The target is an Asp23/Gls24 family envelope stress response protein from Actinomycetota, possibly a single domain of it.

Target sequence: MVSLKGRKIERGGIIVVTKKKATFIEEKGVRVEIAESVIAATAIENISDIPGIAGFRDGKIDKVVGRLARGKPTKSVIVTPKEKELVDVDLYLVVQPRVSIPKISNSVKKLIKENIQTLTKVNVDNTIIHVSGIDISKS

Starting binder, a 65-residue minibinder: MSRTRRLILRALRRAIRAIERGEEPPEADGIKIFYYSRERAIRSEDPMETLLEYLRRRRDELESL

Computed backbone of the complex, before any changes:
């Protein structure tokens, strides 16, 4: 038991270490702060299942996933915290030729919202899908 | 991508175990767990049990996915 009255806890129990842009969930006197890289990695879970996605602006899907898993930022998945349990997400995709950009965009927006809200309980306000390019493969 | 779910679950499980042992939850895998003593936690009759209840609920939710 950690009692705030029976034991002085300056660092461990009481101190809110707030980064300016931390995303957090707050309930019943508890705050759970989640790193932006974790939310970004969560957002794109299973994105390779959506047909027509060639990758992200700064690399293949696996590379970006690997960077986020190591806690490294990418320019392909940008999570912007808002004042509450709310984030905006900007995703920068590279698509395959001859795909329906509106259909891909809608599928990706739905995926991002469901992933983040289900796994982290953080709400998604705005999701913007940027088509950064088209992958022309060698043939 | 189930890796992300496993990451969050691992962080939750580690935090639960630490609190059960009267230890400070570790900061790991990009997840920090705090509780308010001055604003909210003091109002709770048992702030640590309230924290554990919340964390266990979150763990169970993720495990059921």
């Amino acid at each position: 038991m950690v009692s705030l009255k029976g034991r002085k806890i300056e660092r461990g129990g009481i101190i809110v270490v707030t980064k300016k842009k931390a995303t957090f969930i707050e309930e019943k006197g508890v705050r759970v702060e989640i790193a932006e890289s974790v939310i970004a990695a969560t957002a794109i879970e299973n994105i390779s299942d959506i047909p027509g996605i060639a990758g992200f602006r700064d690399g293949k899907i696996d590379k970006v996933v690997g960077r986020l898993a190591r806690g490294k930022p990418t320019k392909s998945v940008i999570v912007t915290p808002k004042e509450k349990e709310l984030v905006d997400v900007d995703l920068y995709l590279v698509v395959q030729p001859r795909v329906s950009i509106p259909k891909i965009s809608n599928s990706v927006k739905k995926l991002i919202k469901e992933n983040i809200q289900t796994l982290t309980k953080v709400n998604v306000d705005n999701t913007i899908i940027h088509v950064s390019g088209i992958d022309i493969s060698k043939s | 991508m189930s890796r992300t779910r496993r990451l969050i679950l691992r962080a939750l499980r580690r935090a639960i175990r630490a609190i059960e042992r009267g230890e400070e939850p570790p900061e790991a895998d990009g997840i920090k767990i705090f509780y308010y003593s001055r604003e909210r936690a003091i109002r709770s009759e048992d702030p640590m049990e309230t924290l554990l209840e919340y964390l266990r609920r979150r763990r169970d939710e993720l495990e059921s996915l």

The site takes in the target's strands and connecting loop from Ile25 to Ile34, together with nearby helix and loop residues including Ala41, Thr42, Glu45, Leu119 and Lys121. All structures and binding outcomes here are computed rather than measured.

Each candidate adds mutations to the template, the best design so far. Mutations always refer to the binder. The first template is the starting design, which has no reliable pose on the target.

## Candidate 1

R5H changes the binder's first helix and I33D its strand. Neither original residue has dependable contacts. Is the variant predicted to outperform the template at binding?

Result: No, they perform alike in the prediction, and the template stays. The pose remains uncertain, so little can be learned about either position.

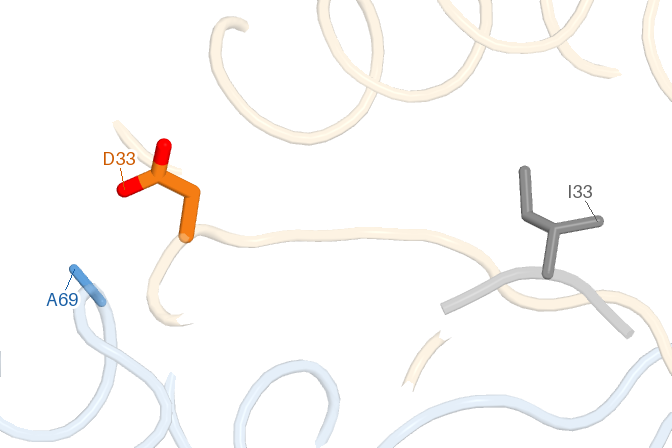
I33D near target Ala69, with the old binder laid onto the new pose, the old side chain in gray, the new in orange and target residues in blue. Throughout, dashed lines are the polar contacts of just the one model drawn; the text goes by what most predictions agree on, which may be fewer bonds.

## Candidate 2

T4Y in the first helix, S37I in a loop and T50V in the second helix replace small hydroxyl-bearing residues with no established partners. Would this variant be expected to bind less well than the template?

Result: Yes, less well, and it is set aside. The added hydrophobic surface yields no settled pose, and no single mutation can be blamed.

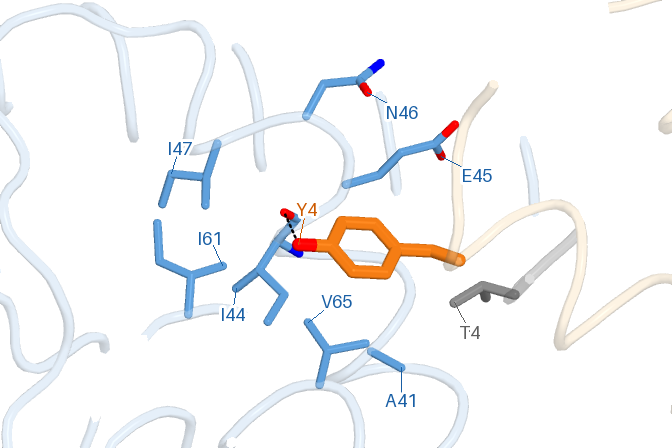
T4Y, with target residues including Ala41, Glu45 and Val65.

## Candidate 3

M1D alters the binder's N-terminus, I8E its first helix and F34H its strand, all still without defined contacts. Does this set favour or disfavour predicted binding?

Result: It disfavours predicted binding and is dropped. The pose is still unresolved. Trading hydrophobic side chains for polar ones may cost packing, but that is only an inference.

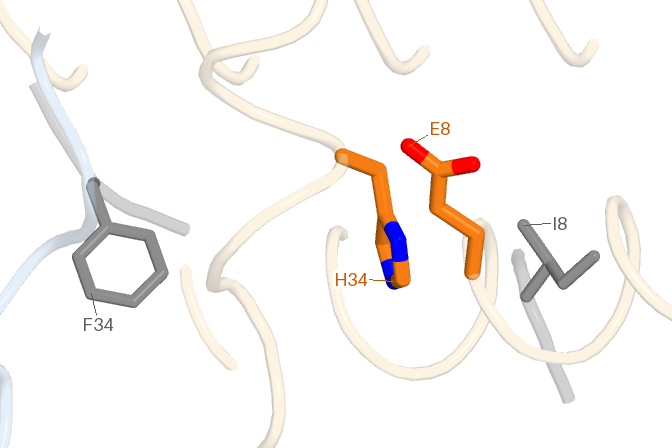
F34H and I8E, with the old binder laid onto the new pose and no target residue close enough to draw.

## Candidate 4

Y36H lies just after the binder's strand and R57H in its second helix. Neither old residue has a known partner. Does the pair damage the modelled interface?

Result: No, predicted binding holds about level, and the template stays. A pose does emerge: binder His36 rests against target Glu26 and Arg31, hydrogen bonds to Glu26, and pairs its backbone with Gly29. His57 makes no lasting contact.

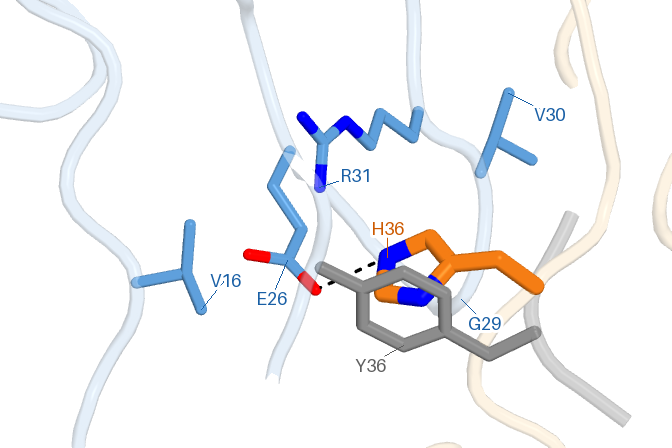
Y36H, with target Glu26, Gly29, Val30 and Arg31.

## Candidate 5

F34P puts proline in the binder's strand, and R57K swaps one positive residue for another in its second helix. The originals have no assignable contacts. What is the predicted binding outcome?

Result: A predicted reduction, so neither is kept. No reliable pose appears. Proline lacks the backbone NH used in strand pairing, which may matter, though its effect is not isolated.

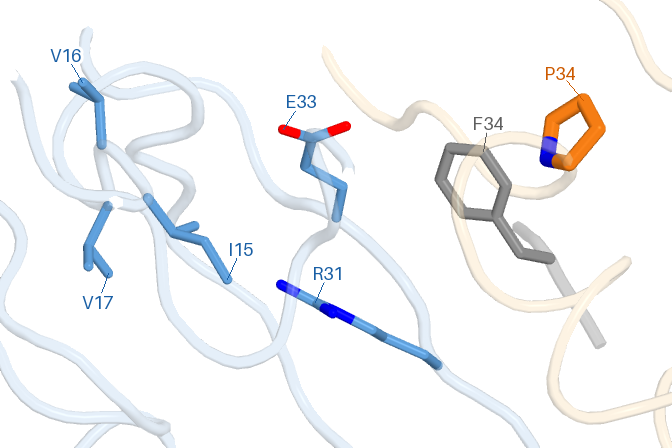
F34P, with target residues including Val16, Arg31 and Glu33.

## Candidate 6

F34S shrinks a strand side chain, and T50I makes a second-helix position hydrophobic. Both start without defined contacts. Is this variant predicted to outperform the template?

Result: Yes, it outperforms in the prediction and becomes the template. Binder Ser34 hydrogen bonds backbone to backbone with target Arg31, while Ile50 grazes Lys28 and Val30. A small side chain that keeps its backbone NH may let the strands pair more easily, but the two mutations share the credit.

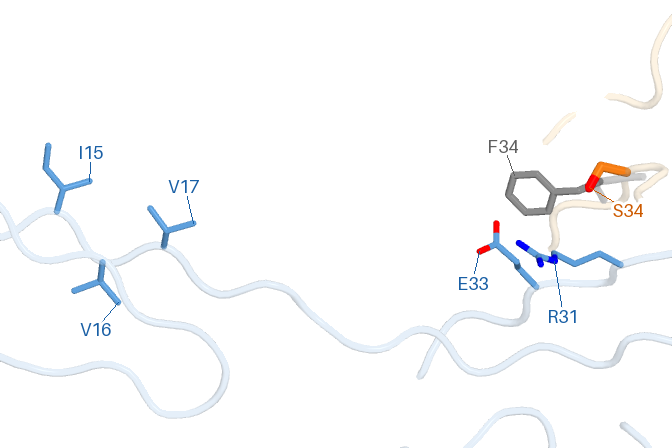
F34S, with target residues including Val16, Arg31 and Glu33.

## Candidate 7

R14E reverses a charge in the binder's first helix, where Arg14 has no persistent target contact. Would the variant be expected to bind less well?

Result: Yes, less well, and Arg14 stays. Glu14 also stays clear of the target. Binder Thr4 gains a hydrogen bond to target Thr42, and Ile50 settles against Lys28, so the contacts do not explain the decline.

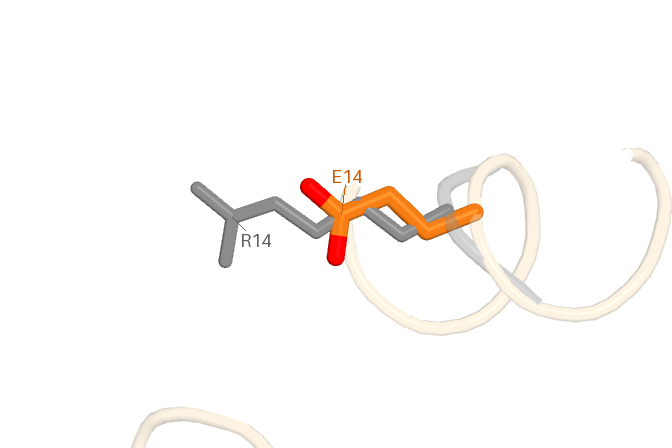
R14E, with no target residue close enough to draw.

## Candidate 8

T4V replaces a first-helix threonine that lies against target Thr42 and Leu119 and hydrogen bonds to Glu45. R57Y replaces a second-helix arginine that forms a salt bridge with target Glu27. Does the pair favour or disfavour predicted binding?

Result: It favours predicted binding, and both mutations are carried forward. Binder Val4 nestles among target Ala41, Thr42, Glu45 and Leu119. Tyr57 only brushes Glu27 and Lys121, and binder Tyr54 loses its packing on target Val32. Valine keeps threonine's shape without the hydroxyl, plausibly suiting this partly nonpolar patch, although it is not tested alone.

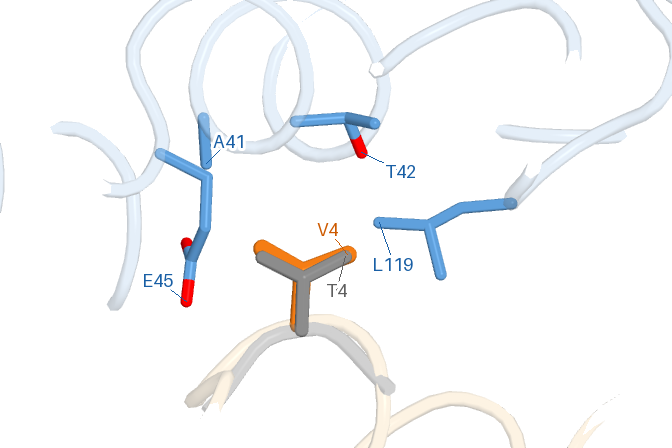
T4V, with target Ala41, Thr42, Glu45 and Leu119.

## Candidate 9

R5Q changes a first-helix arginine that rests on target Leu119. Y35P changes a strand tyrosine that just reaches target Gly29. Do they damage the modelled interface?

Result: Yes, binding is predicted to suffer, and the template stays. Binder Gln5 only skims Leu119, while Pro35 remains in faint contact with Gly29. Looser packing on Leu119 may contribute, but the two effects cannot be separated.

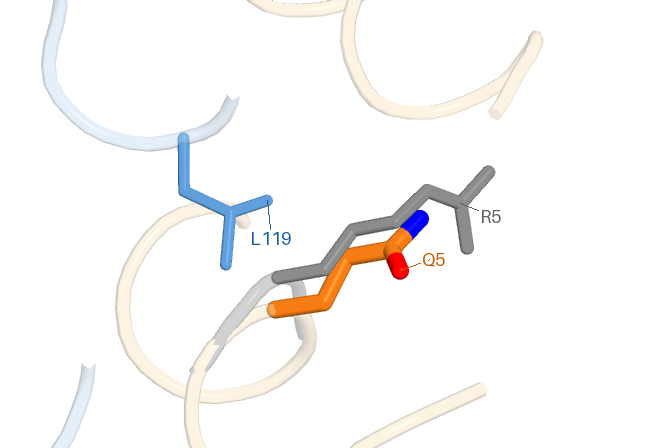
R5Q, with target Leu119.

## Candidate 10

Y35P again replaces the tyrosine that grazes target Gly29, now with S37E at a loop position that has no regular target contact. What is the predicted binding outcome?

Result: A large predicted reduction, and the pair is discarded. The binder no longer has a reliable pose. A new negative charge and a backbone constraint flanking binder Tyr36 might together unsettle this segment.

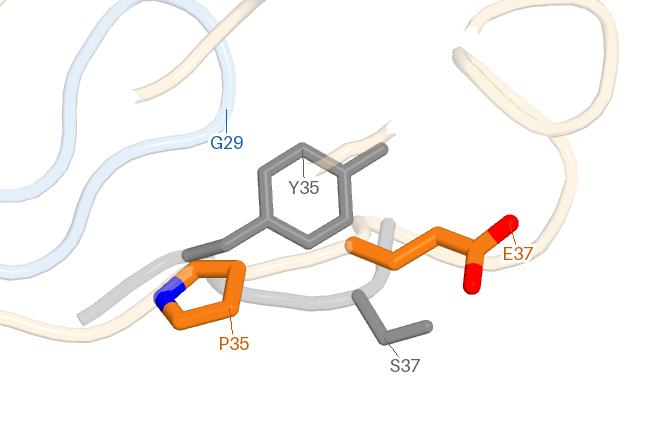
Y35P and S37E, with target Gly29.

## Candidate 11

R5F replaces the arginine lying on target Leu119. G30R replaces a loop glycine whose backbone hydrogen bonds to that of target Ala35. Is the variant predicted to outperform the template?

Result: No, it underperforms by a wide margin in the prediction and is dropped. The pose becomes uncertain. Glycine permits close approach and unusual backbone angles, so arginine may obstruct the pairing, though Phe5 could also be responsible.

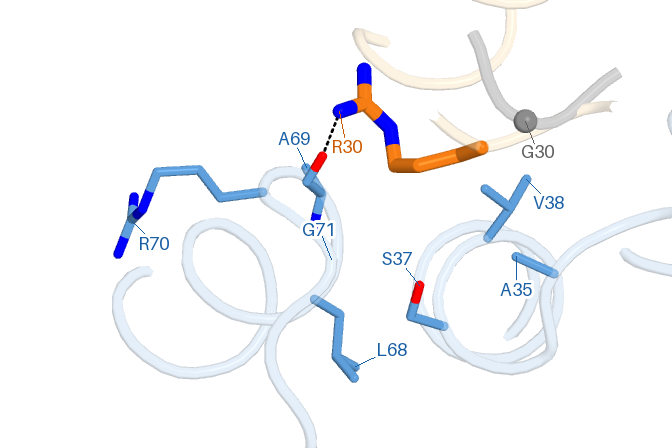
G30R, with target residues including Ala35, Ser37 and Val38.

## Candidate 12

A41E changes a binder loop residue with no steady partner on the target. Y57D removes the tyrosine that brushes target Glu27 and Lys121. Would the variant be expected to bind less well?

Result: No, about as well, and the template stays. Neither acidic residue engages the target, while binder Ile50 gains packing on target Gly29. The light contacts of Tyr57 seem to count for little here.

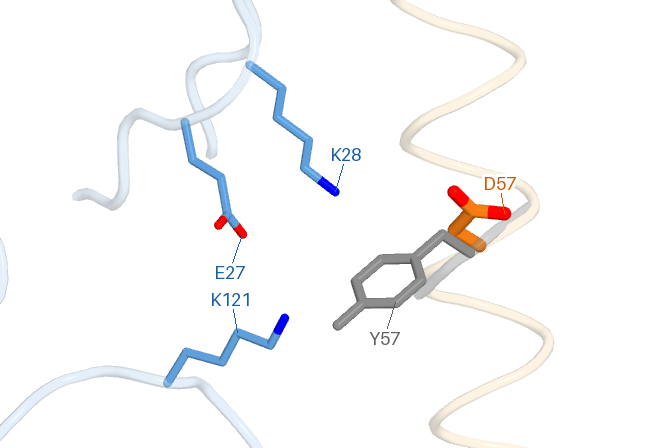
Y57D, with target Glu27, Lys28 and Lys121.

## Candidate 13

A15F in the first helix and M48Q in the second change residues without sustained target contact. They accompany Y35P, at the tyrosine that grazes target Gly29. Does this set favour or disfavour predicted binding?

Result: It favours predicted binding, and all three enter the template. Phe15 and Gln48 stay off the target, and Pro35 still just reaches Gly29. The gains lie elsewhere: binder Tyr54 regains packing on target Val32, and Tyr57 lies against Lys28 and hydrogen bonds to Lys121. The second helix may be seated differently. Y35P fared badly with other partners, so its company evidently matters.

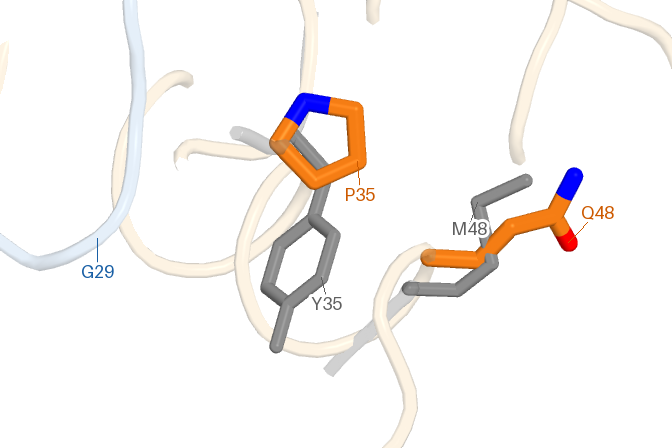
Y35P and M48Q, with target Gly29.

## Candidate 14

R5Q replaces the arginine resting on target Leu119, this time with D29N at a loop aspartate that lightly touches target Val38. Do they damage the modelled interface?

Result: No, they are predicted to benefit binding, and both are kept. Binder Gln5 maintains packing on Leu119, Asn29 still skims Val38, and binder Ile33 gains contact with target Val30. Removing charges beside nonpolar residues may help. However, R5Q also appears in the weaker candidate 9, so the benefit may come from D29N or the changed template.

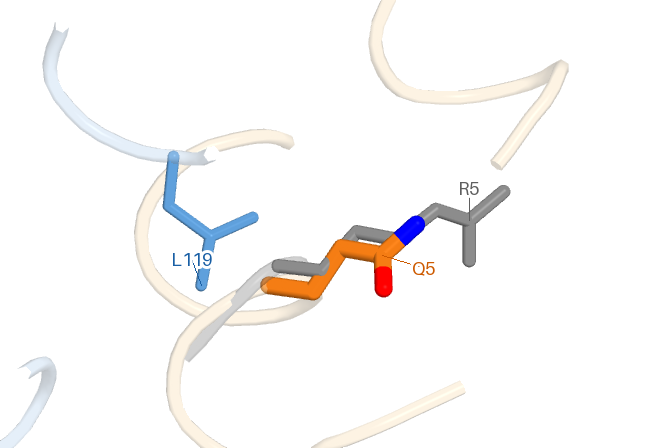
R5Q, with target Leu119.

## Candidate 15

L55A shortens a second-helix leucine that makes no consistent target contact. What is the predicted binding outcome?

Result: A predicted improvement, and this becomes the template. Ala55 does not engage the target either, but binder Tyr36 gains packing on target Arg31. The mutation acts alone, presumably indirectly, perhaps by adjusting how the binder's helix and strand fit together.

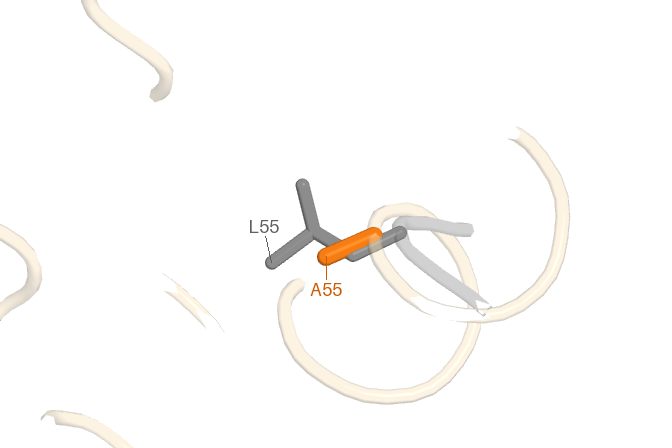
L55A, with no target residue close enough to draw.

## Candidate 16

V4F enlarges the valine seated on target Ala41, Thr42 and Glu45. Y36R replaces the tyrosine that lies against target Glu26, Val30 and Arg31 and pairs its backbone with Gly29. Is the variant predicted to outperform the template?

Result: No, it underperforms greatly in the prediction and is discarded. Binder Phe4 sits on Val38 and Thr42. Arg36 keeps the backbone bond and touches Glu26, Gly29 and Val30, but no longer Arg31. Binder Ser2 loses its hydrogen bond to Glu45, Ile8 leaves Leu119, and Ile50 leaves Gly29. The ring may displace the first helix, and Arg36 may be repelled by target Arg31, though neither effect is isolated.

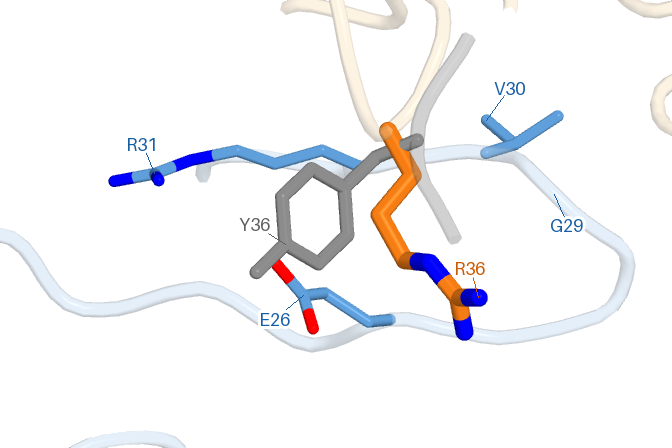
Y36R, with target Glu26, Gly29, Val30 and Arg31.

## Candidate 17

I8Y replaces the first-helix isoleucine packed against target Leu119. A41T changes a binder loop residue with no lasting target contact. Would the variant be expected to bind less well?

Result: No, about as well, and the template stays. Binder Tyr8 only grazes target Val32 and Leu119, and Thr41 remains unengaged. Binder Val4 trades Glu45 for Leu119, and Ile31 gains packing on target Ile34. These shifts may roughly cancel.

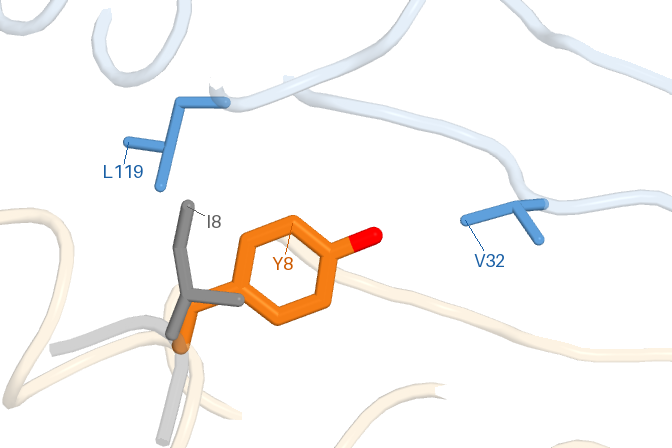
I8Y, with target Val32 and Leu119.

## The design and its site

The best design overall is candidate 15, carrying T4V, R5Q, A15F, D29N, F34S, Y35P, M48Q, T50I, L55A and R57Y. It is predicted to bind far better than the start, with a confidently modelled interface.

Final sequence: MSRVQRLILRALRRFIRAIERGEEPPEANGIKISPYSRERAIRSEDPQEILLEYARYRRDELESL

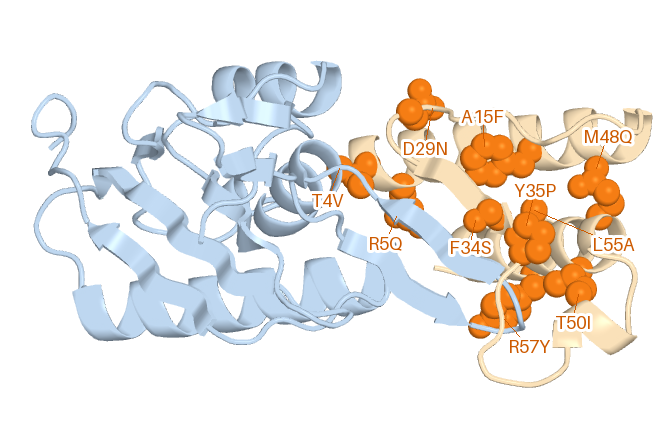
The whole final complex, with the target in pale blue, the binder in pale orange and side chains that differ from the start as orange spheres.

The predictions favour a binder that pairs with the target's exposed strand. Binder Gly30, Lys32, Ser34 and Tyr36 hydrogen bond through their backbones to target Ala35, Glu33, Arg31 and Gly29, respectively. The favoured arrangement has glycine at 30, small serine at 34, hydrophobic Ile33 against target Val30 and Val32, and a ring at 36 against Glu26 and Arg31.

On the binder's first helix, the models favour a compact nonpolar residue at 4, facing target Ala41 and Thr42. Just before it, binder Ser2 and the backbone of Arg3 hydrogen bond to Glu45. Target Leu119 is covered by binder Gln5 and Ile8, along with Leu62 from the second helix.

That second helix also presents Ile50, Leu51 and Tyr54 to the target's stretch from Glu27 to Val32, with Tyr54 hydrogen bonding to Glu27. Polar groups suit the rim: binder Tyr57 and Glu61 engage target Lys121, and Arg58 bonds to the backbone of Leu119 despite the like charge of Lys121 nearby.

The predictions argue against aromatic bulk at binder position 4, arginine at 30 or 36, proline at 34 and glutamate at 37, though each was tested only alongside other mutations. Residues off the interface also matter: the models prefer arginine to glutamate at 14, and alanine to leucine at 55.